# Designing a minibinder for a Bizionia DUF4468 domain-containing protein

Target sequence: MKRLLIFALLLSFSKTILSQQIKTDSLLTEKLNAEWILKFKSINSKKLKLEFIKEKIYYDSKFNARIGTCFVEIDRNHEDYRGEDYYYECKVLFLLKLDKKHYILGVNILDQIKQNNLNDITIIKSDINLPGICGNITIEINDKKLKRKIKNVL

Starting binder: MELDEEALKYAVNFITSFLEFFYGIDEKKAREVAKEVFREKLFGGPSKEDFANLYEILKKNGIRSIRLVPVLQKLGKFVLEEIEELKK

Predicted structure:
Amino acid sequence: MKRLLIFALLLSFSKTILSQQIKTDSLLTEKLNAEWILKFKSINSKKLKLEFIKEKIYYDSKFNARIGTCFVEIDRNHEDYRGEDYYYECKVLFLLKLDKKHYILGVNILDQIKQNNLNDITIIKSDINLPGICGNITIEINDKKLKRKIKNVL
Amino acid sequence: MELDEEALKYAVNFITSFLEFFYGIDEKKAREVAKEVFREKLFGGPSKEDFANLYEILKKNGIRSIRLVPVLQKLGKFVLEEIEELKK
Repeated sequence: MKRLLIFALLLSFSKTILSQQIKTDSLLTEKLNAEWILKFKSINSKKLKLEFIKEKIYYDSKFNARIGTCFVEIDRNHEDYRGEDYYYECKVLFLLKLDKKHYILGVNILDQIKQNNLNDITIIKSDINLPGICGNITIEINDKKLKRKIKNVL
Repeated sequence: MELDEEALKYAVNFITSFLEFFYGIDEKKAREVAKEVFREKLFGGPSKEDFANLYEILKKNGIRSIRLVPVLQKLGKFVLEEIEELKK
């Protein structure tokens, strides 16, 4: 009885170690992004998928690039890598595809899309491979009227 | 490679947005870097001269990250491939 209680307390204490919480709060990892993508794929509603993307864009926007997160050597004397509390290993890239061109998807455009008939869009996962990217979600607009509307606010 | 005005606008805007969003680079600096990359035609080549010239472009614009050189090379290659698809 006493040994089991002590073991349970040790397990609870180790789970409260602040270093793991600091890691989760201060580092956006490839594993966390992969988990996000799995959750995203499980959503059956376009409306809920778009909201999930919006929340991700907001969440990711607080993380800064870390030198050496791409296929480059780490430069420990690099001046651009100072004073940042939150950083990422990689990010999911969100794109708008319009007339065969790609644009970085912002919340402003996403909100415009959400106000329209969601049958007019397709949400796809593309194989675009760029530095700092560990996933790509692309919104493609299928309707000429919606395309024109979105072009006017690009 | 020969780029018309509209293709150049697209290329510069995409690279500018990418540098801003992923690397937090000021819009003016990011745009000037993107313009110079295309002006100097420094796309996708693995040559030492291209690497050094890309780093000089970054330094001219107050960006002292040599790690961004391969990023610029890959972005340039991606955008050029996109432009080639548009010509179909």

All structures and effects here come from comparing computed models of the interface, and none is measured.

## Mutant 1

If we give the binder glutamate in place of Tyr10 and glutamine in place of Glu85, do we lose predicted affinity?

Result: Yes, it falls sharply from the starting design, our reference. On the binder's first helix, Tyr10 lies against target Lys101 and hydrogen-bonds to the backbone of target His102. Glutamate trades that bond for a salt bridge to the lysine, apparently a poor exchange. Position 85 makes no steady contact either way.

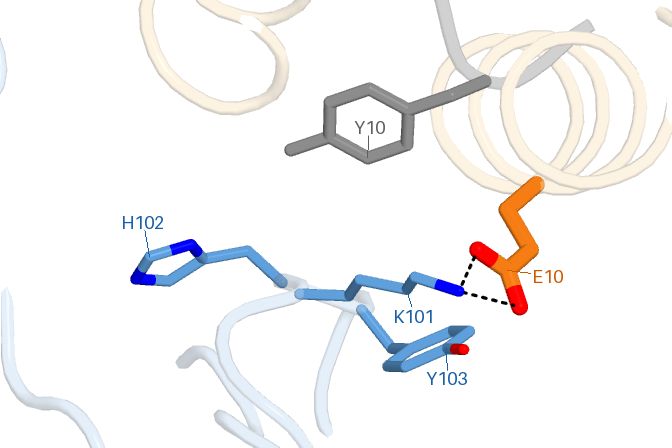
Glutamate in place of Tyr10 near target Lys101, His102 and Tyr103, with the old side chain gray, the new one orange and the target blue. Here and below, any dashes link polar atoms that lie close in one sampled model; the description keeps to bonds found in a majority of the models.

## Mutant 2

Would tyrosine in place of Phe14, asparagine in place of Ile66, tyrosine in place of Arg67 and valine in place of Phe78 compromise the binder's hold?

Result: Yes, likely severely. The binder repositions, and Tyr14 keeps target His102 but loses Ile104 and Leu130. On the fourth helix, the small Val78 misses target Ile128 and Leu130, Tyr67 gives up target Glu73, and position 66 stays off the interface. Lost hydrophobic contact is a plausible cause.

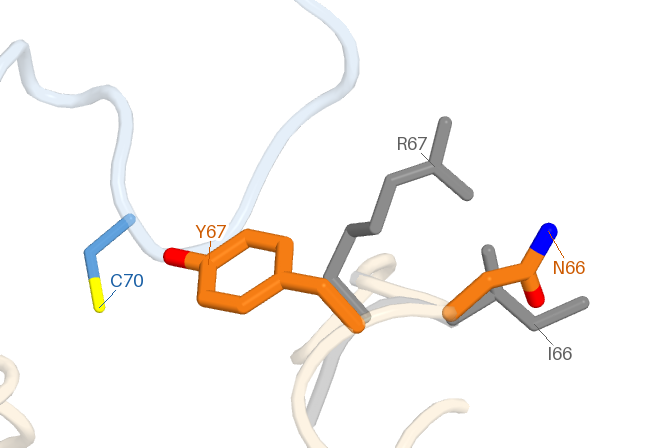
Tyrosine in place of Arg67 and asparagine in place of Ile66 near target Cys70, with the old binder overlaid on the new pose.

## Mutant 3

Would phenylalanine in place of Val71 and asparagine in place of Phe78 leave predicted binding any different from the reference?

Result: Yes, much weaker. Phe71 moves from target Pro131 to Leu130 and Ile133, while the polar Asn78 finds no partner. As the binder shifts, its Phe18 and Leu75 also leave target Leu130, so the new ring does not appear to make up for the losses.

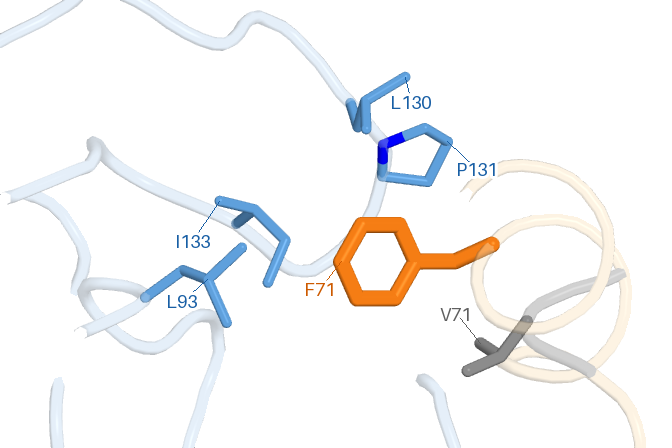
Phenylalanine in place of Val71 near target Leu93, Leu130, Pro131 and Ile133, with the old binder overlaid on the new pose.

## Mutant 4

Would glutamine in place of Glu6, aspartate in place of Phe14, tyrosine in place of Phe21 and leucine in place of Val71 be a gain or a loss?

Result: A large predicted loss. Gln6 drops the salt bridge to target Lys101. Asp14 bonds to the backbone of target Ile104, but puts a charge where a ring covered hydrophobic side chains, which is probably costly. In the altered pose, Tyr21 reaches target Ile57, Asp60, Lys91 and Val92, and Leu71 meets Ile133, without rescuing the mutant.

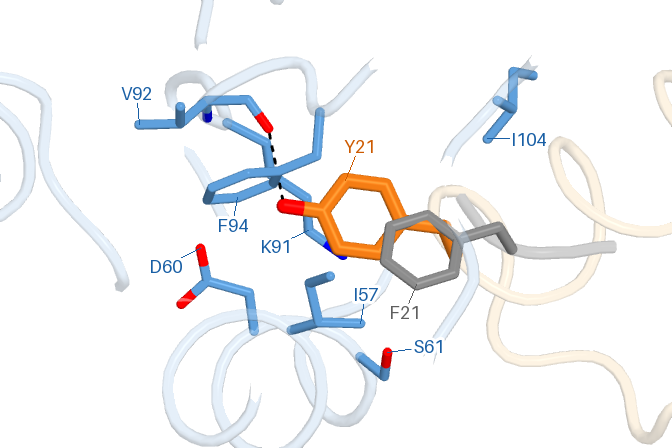
Tyrosine in place of Phe21 among target Ile57, Asp60, Ser61, Lys91, Val92, Phe94 and Ile104.

## Mutant 5

Does the version with leucine in place of Phe21 and asparagine in place of Leu75 bind better than the reference?

Result: No, predicted binding declines steeply, and the binder cannot be placed reliably. In the reference, Phe21 rests on target Ile104 and Leu75 on target Leu130. Leucine preserves hydrophobic character and asparagine does not, making position 75 the likelier culprit.

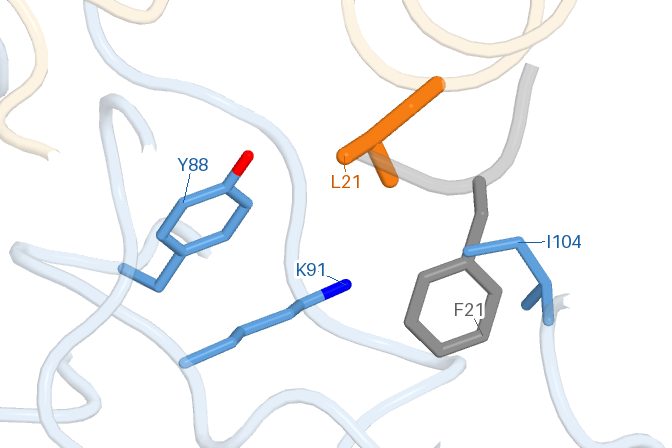
Leucine in place of Phe21 near target Tyr88, Lys91 and Ile104, with the mutant overlaid on the earlier pose.

## Mutant 6

If we put aspartate in place of Arg67, alanine in place of Val71, tyrosine in place of Lys74 and isoleucine in place of Leu75, do we lose affinity?

Result: Yes, predicted affinity falls. Asp67 leaves target Glu73, Ala71 no longer reaches Pro131, and Ile75 only grazes Ile133. Tyr74 settles on target Leu130, but the binder's Phe18 and Phe78 lose that residue as it reorients. Overall, the fourth helix seems less well seated.

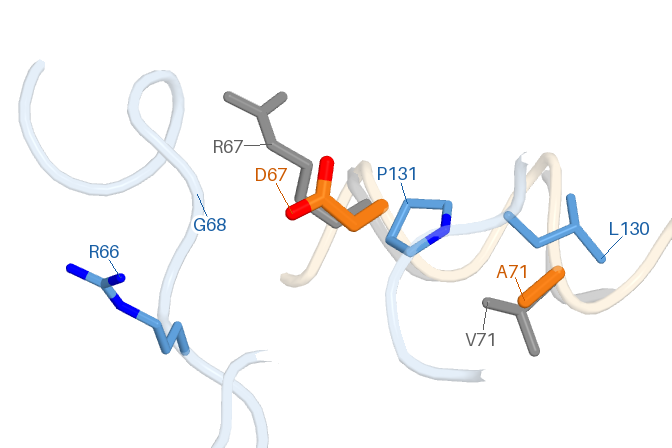
Aspartate in place of Arg67 and alanine in place of Val71 near target Arg66, Gly68, Leu130 and Pro131, with the old binder overlaid on the new pose.

## Mutant 7

Would leucine in place of Phe21 and tyrosine in place of Lys74 compromise the hold?

Result: Unlikely; the hold would probably tighten, and this mutant becomes the reference. Leu21 keeps target Ile104. Position 74 moves from target Pro131 to Leu130, a greasy surface that should suit a ring better than a lysine. The binder resettles, bringing Phe14 against target Leu95 and Tyr103 while Glu6 loses its salt bridge. Both changes appeared earlier in losing mutants, so their companions evidently matter.

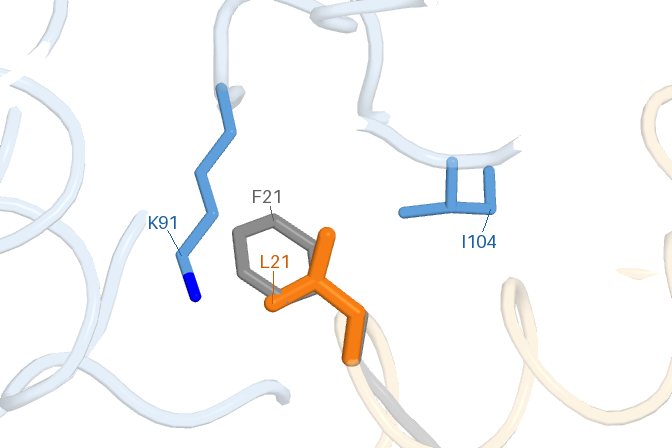
Leucine in place of Phe21 beside target Lys91 and Ile104.

## Mutant 8

Would serine in place of Tyr10, tyrosine in place of Phe14, tyrosine in place of Leu21 and aspartate in place of Glu82 alter binding?

Result: Yes, it is predicted to be far weaker. Ser10 retains target Lys101 but loses Tyr103 and the bond to the His102 backbone. Tyr21 gives up target Ile104 for glancing contacts. Tyr14 and Asp82 keep their predecessors' partners, so the visible damage lies at positions 10 and 21.

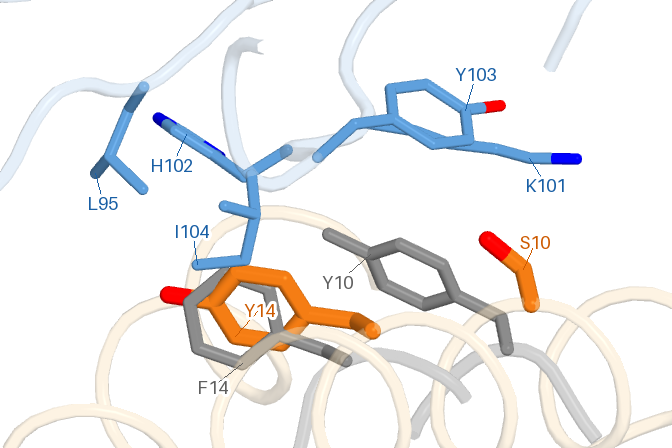
Tyrosine in place of Phe14 and serine in place of Tyr10 near target Leu95, Lys101, His102, Tyr103 and Ile104.

## Mutant 9

Would aspartate in place of Tyr10, leucine in place of Phe22, arginine in place of Tyr23 and proline in place of Gly62 be a gain or a loss?

Result: A heavy predicted loss, with no dependable placement of the binder. The changes remove rings that met target Lys101 and Tyr103 (Tyr10), Lys91 and Leu93 (Phe22), and Ala65 (Tyr23). Proline could also strain the binder's loop at position 62. These effects cannot be separated.

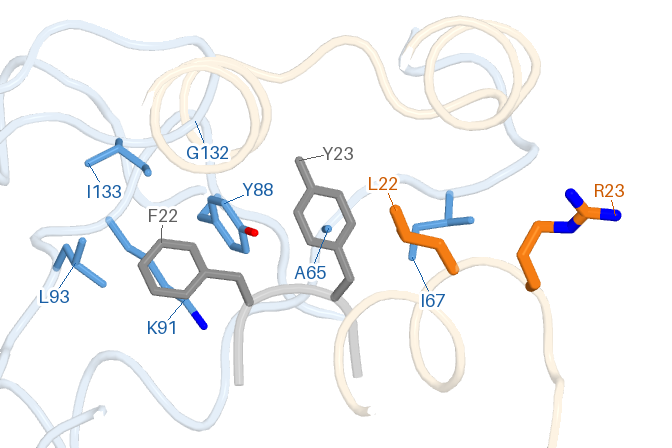
Leucine in place of Phe22 and arginine in place of Tyr23, overlaid on the earlier pose near target Ala65, Ile67, Tyr88, Lys91, Leu93, Gly132 and Ile133.

## Mutant 10

Does the version with isoleucine in place of Phe14 and leucine in place of Tyr74 improve on the reference?

Result: No, predicted binding drops greatly, and the binder's position becomes uncertain. Phe14 spanned target Leu95, His102, Tyr103 and Ile104, and Tyr74 covered Leu130. Both replacements are hydrophobic, which suggests that size or flat shape also matters at one or both sites.

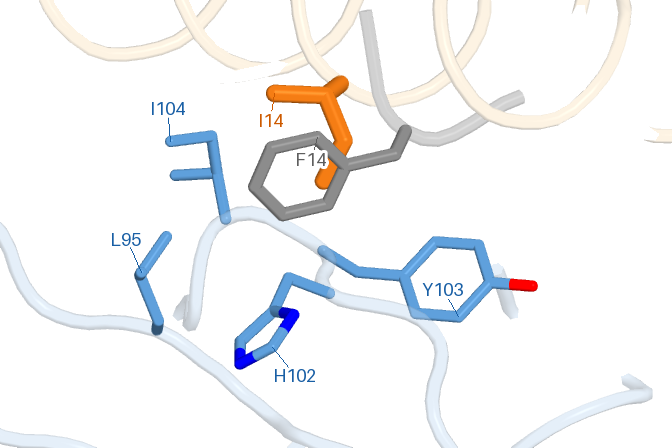
Isoleucine in place of Phe14 near target Leu95, His102, Tyr103 and Ile104.

## Mutant 11

If we put glutamine in place of Glu6, phenylalanine in place of Tyr10, aspartate in place of Phe14 and glutamine in place of Glu82, do we lose affinity?

Result: Yes, predicted affinity collapses, and no convincing complex emerges. Glu6 was already marginal, but the other residues all engaged target His102. Phe10 lacks a hydroxyl for hydrogen bonding, Asp14 lacks a ring, and Gln82 lacks a charge to complement target Lys101. Any of these could contribute.

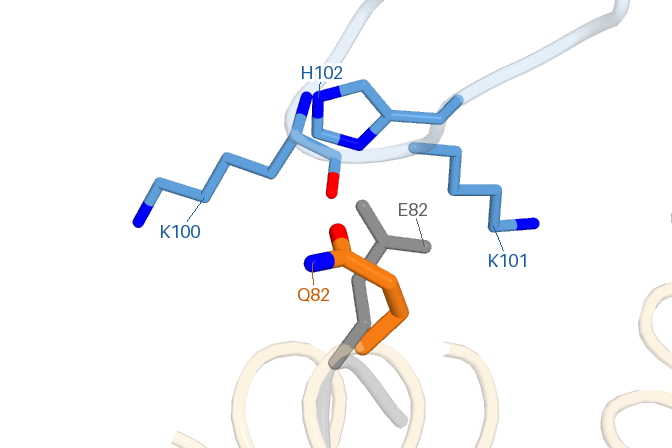
Glutamine in place of Glu82 near target Lys100, Lys101 and His102, with the mutant overlaid on the earlier pose.

## Mutant 12

Would phenylalanine in place of Leu21, valine in place of Tyr23, serine in place of Val71 and serine in place of Leu86 compromise the hold?

Result: Unlikely; a firmer hold is predicted, and this becomes the reference. The binder shifts, and the restored Phe21 meets target Ile57, Asp60 and Lys91. Val23 makes a backbone-to-backbone hydrogen bond with target Ala65. Ser71 touches target Leu130 and bonds to the Pro131 backbone, while Leu75 reaches Leu93. Together these seem to outweigh Ser86's retreat from target Lys100 and Lys101 and the narrowing of Phe14's contact to Ile104.

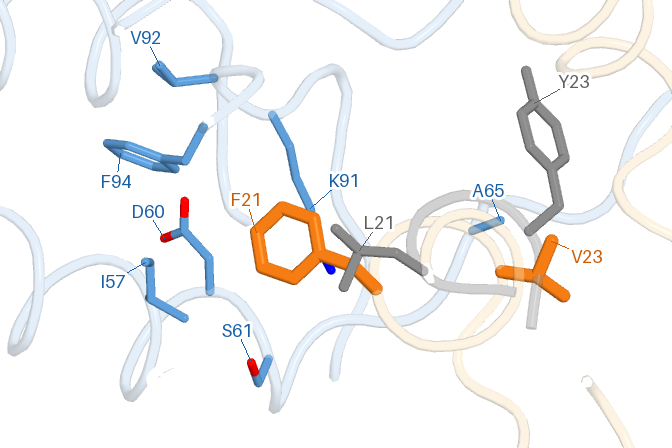
Phenylalanine in place of Leu21 and valine in place of Tyr23 near target Ile57, Asp60, Ser61, Ala65, Lys91, Val92 and Phe94.

## Mutant 13

Would phenylalanine in place of Ile25 and histidine in place of Glu82 make binding any different?

Result: Yes, weaker in the prediction. Phe25, in a binder loop, gains a contact with target Ile67. His82, however, only skims target Lys100 and Lys101 and loses glutamate's hydrogen bonds to the His102 backbone and side chain, the likelier source of the decline.

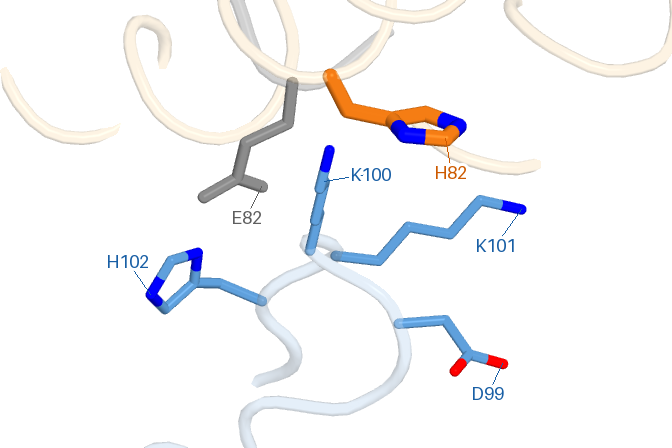
Histidine in place of Glu82 near target Asp99, Lys100, Lys101 and His102.

## Mutant 14

Would isoleucine in place of Phe14 and leucine in place of Phe22 be a gain or a loss?

Result: A large loss is predicted. The binder moves, and Ile14 trades target Ile104 for Tyr103. Leu22 keeps its backbone bond to target Tyr88 but loses Lys91, Leu93 and Ile133. The smaller side chains probably fill these surfaces less well than rings do.

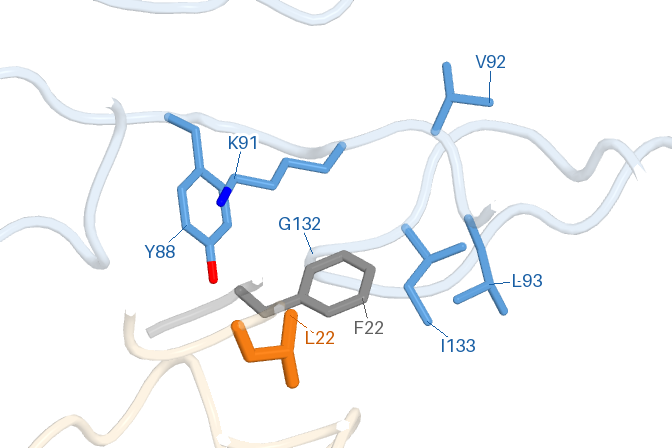
Leucine in place of Phe22 near target Tyr88, Lys91, Val92, Leu93, Gly132 and Ile133.

## Mutant 15

Is binding improved with lysine in place of Glu6, leucine in place of Phe18, aspartate in place of Glu82 and alanine in place of Ser86?

Result: No, predicted binding declines greatly. Leu18 loosens the contact with target Ile104, Lys6 puts a like charge near target Lys101, and Ser71 slips off target Leu130. Yet Asp82 keeps its bonds to target His102 and position 86 stays marginal, so the contacts only partly explain so large a drop.

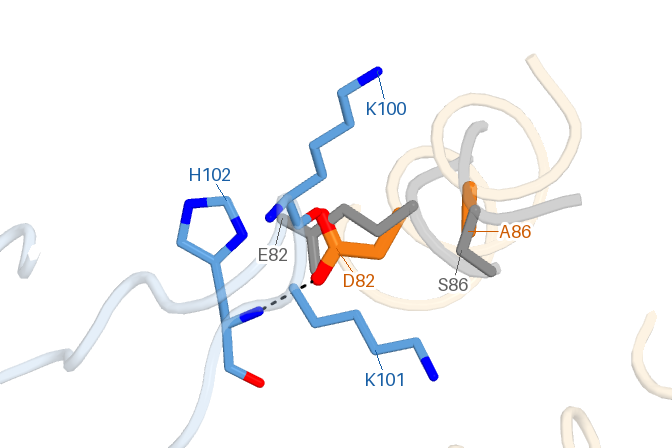
Aspartate in place of Glu82 and alanine in place of Ser86 near target Lys100, Lys101 and His102.

## Mutant 16

If we put tyrosine in place of Phe14 and methionine in place of Ser71, do we lose affinity?

Result: Yes, predicted affinity falls a long way. Tyr14 adds target His102 and Tyr103, and Met71 spreads over Pro131, Gly132 and Ile133. But serine's hydrogen bond disappears, and Leu75 leaves target Leu93 as the binder is displaced. Touching more residues need not mean fitting better.

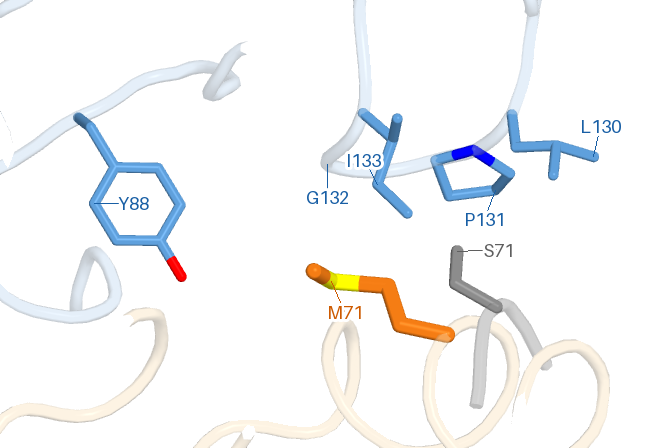
Methionine in place of Ser71 near target Tyr88, Leu130, Pro131, Gly132 and Ile133.

## Mutant 17

Would valine in place of Arg64 and methionine in place of Ser71 compromise the hold?

Result: Yes, the hold is expected to weaken. The binder's loop at position 64 loses its backbone bond to target Gly68. Met71 again forfeits the bond to target Pro131, and Leu75 again leaves Leu93, suggesting that methionine fits poorly here.

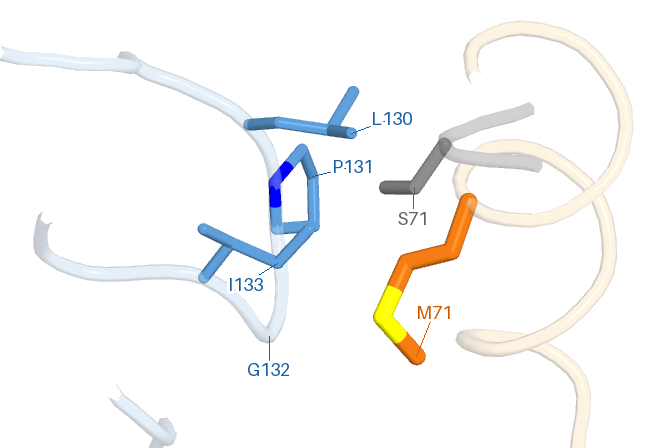
Methionine in place of Ser71 beside target Leu130, Pro131, Gly132 and Ile133.

## What this target wants

The best design is Mutant 12: MELDEEALKYAVNFITSFLEFFVGIDEKKAREVAKEVFREKLFGGPSKEDFANLYEILKKNGIRSIRLVPSLQYLGKFVLEEIEESKK

It carries Tyr74 from Mutant 7 along with Val23, Ser71 and Ser86, and position 21 is phenylalanine again. It is predicted to bind far better than the starting design, with a confidently modelled interface.

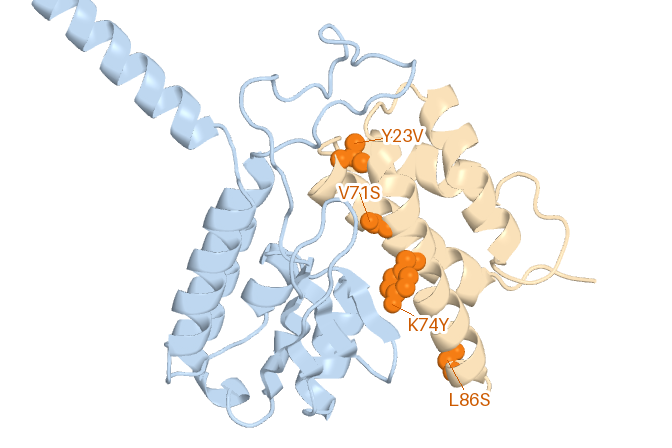
The final complex, with the target pale blue, the binder pale orange and the side chains that differ from the start as orange spheres.

Because changes came in groups, preferences at single positions are inferences. On the binder's first helix, the predictions favor aromatic rings: Tyr10 at target Lys101, His102 and Tyr103; Phe14 and Phe18 at Ile104; and Phe22 at Lys91, Leu93 and Ile133. Position 21 suits a hydrophobic residue, with phenylalanine meeting target Ile57, Asp60 and Lys91 in the best design. Val23 and Arg64 add backbone bonds to target Ala65 and Gly68.

On the fourth helix, they favor a small hydrogen-bonding serine at 71 beside target Pro131, tyrosine at 74 over Leu130, leucine at 75 against Leu93, and glutamate at 82 bonded to His102.

The predictions argue against bulk at 71, a polar residue at 75, and shrinking Phe78 or the rings at 10, 14, 18 and 22. Even conservative swaps call for caution, since every mutant that replaces Tyr10, Phe14 or Glu82 is predicted to bind more weakly.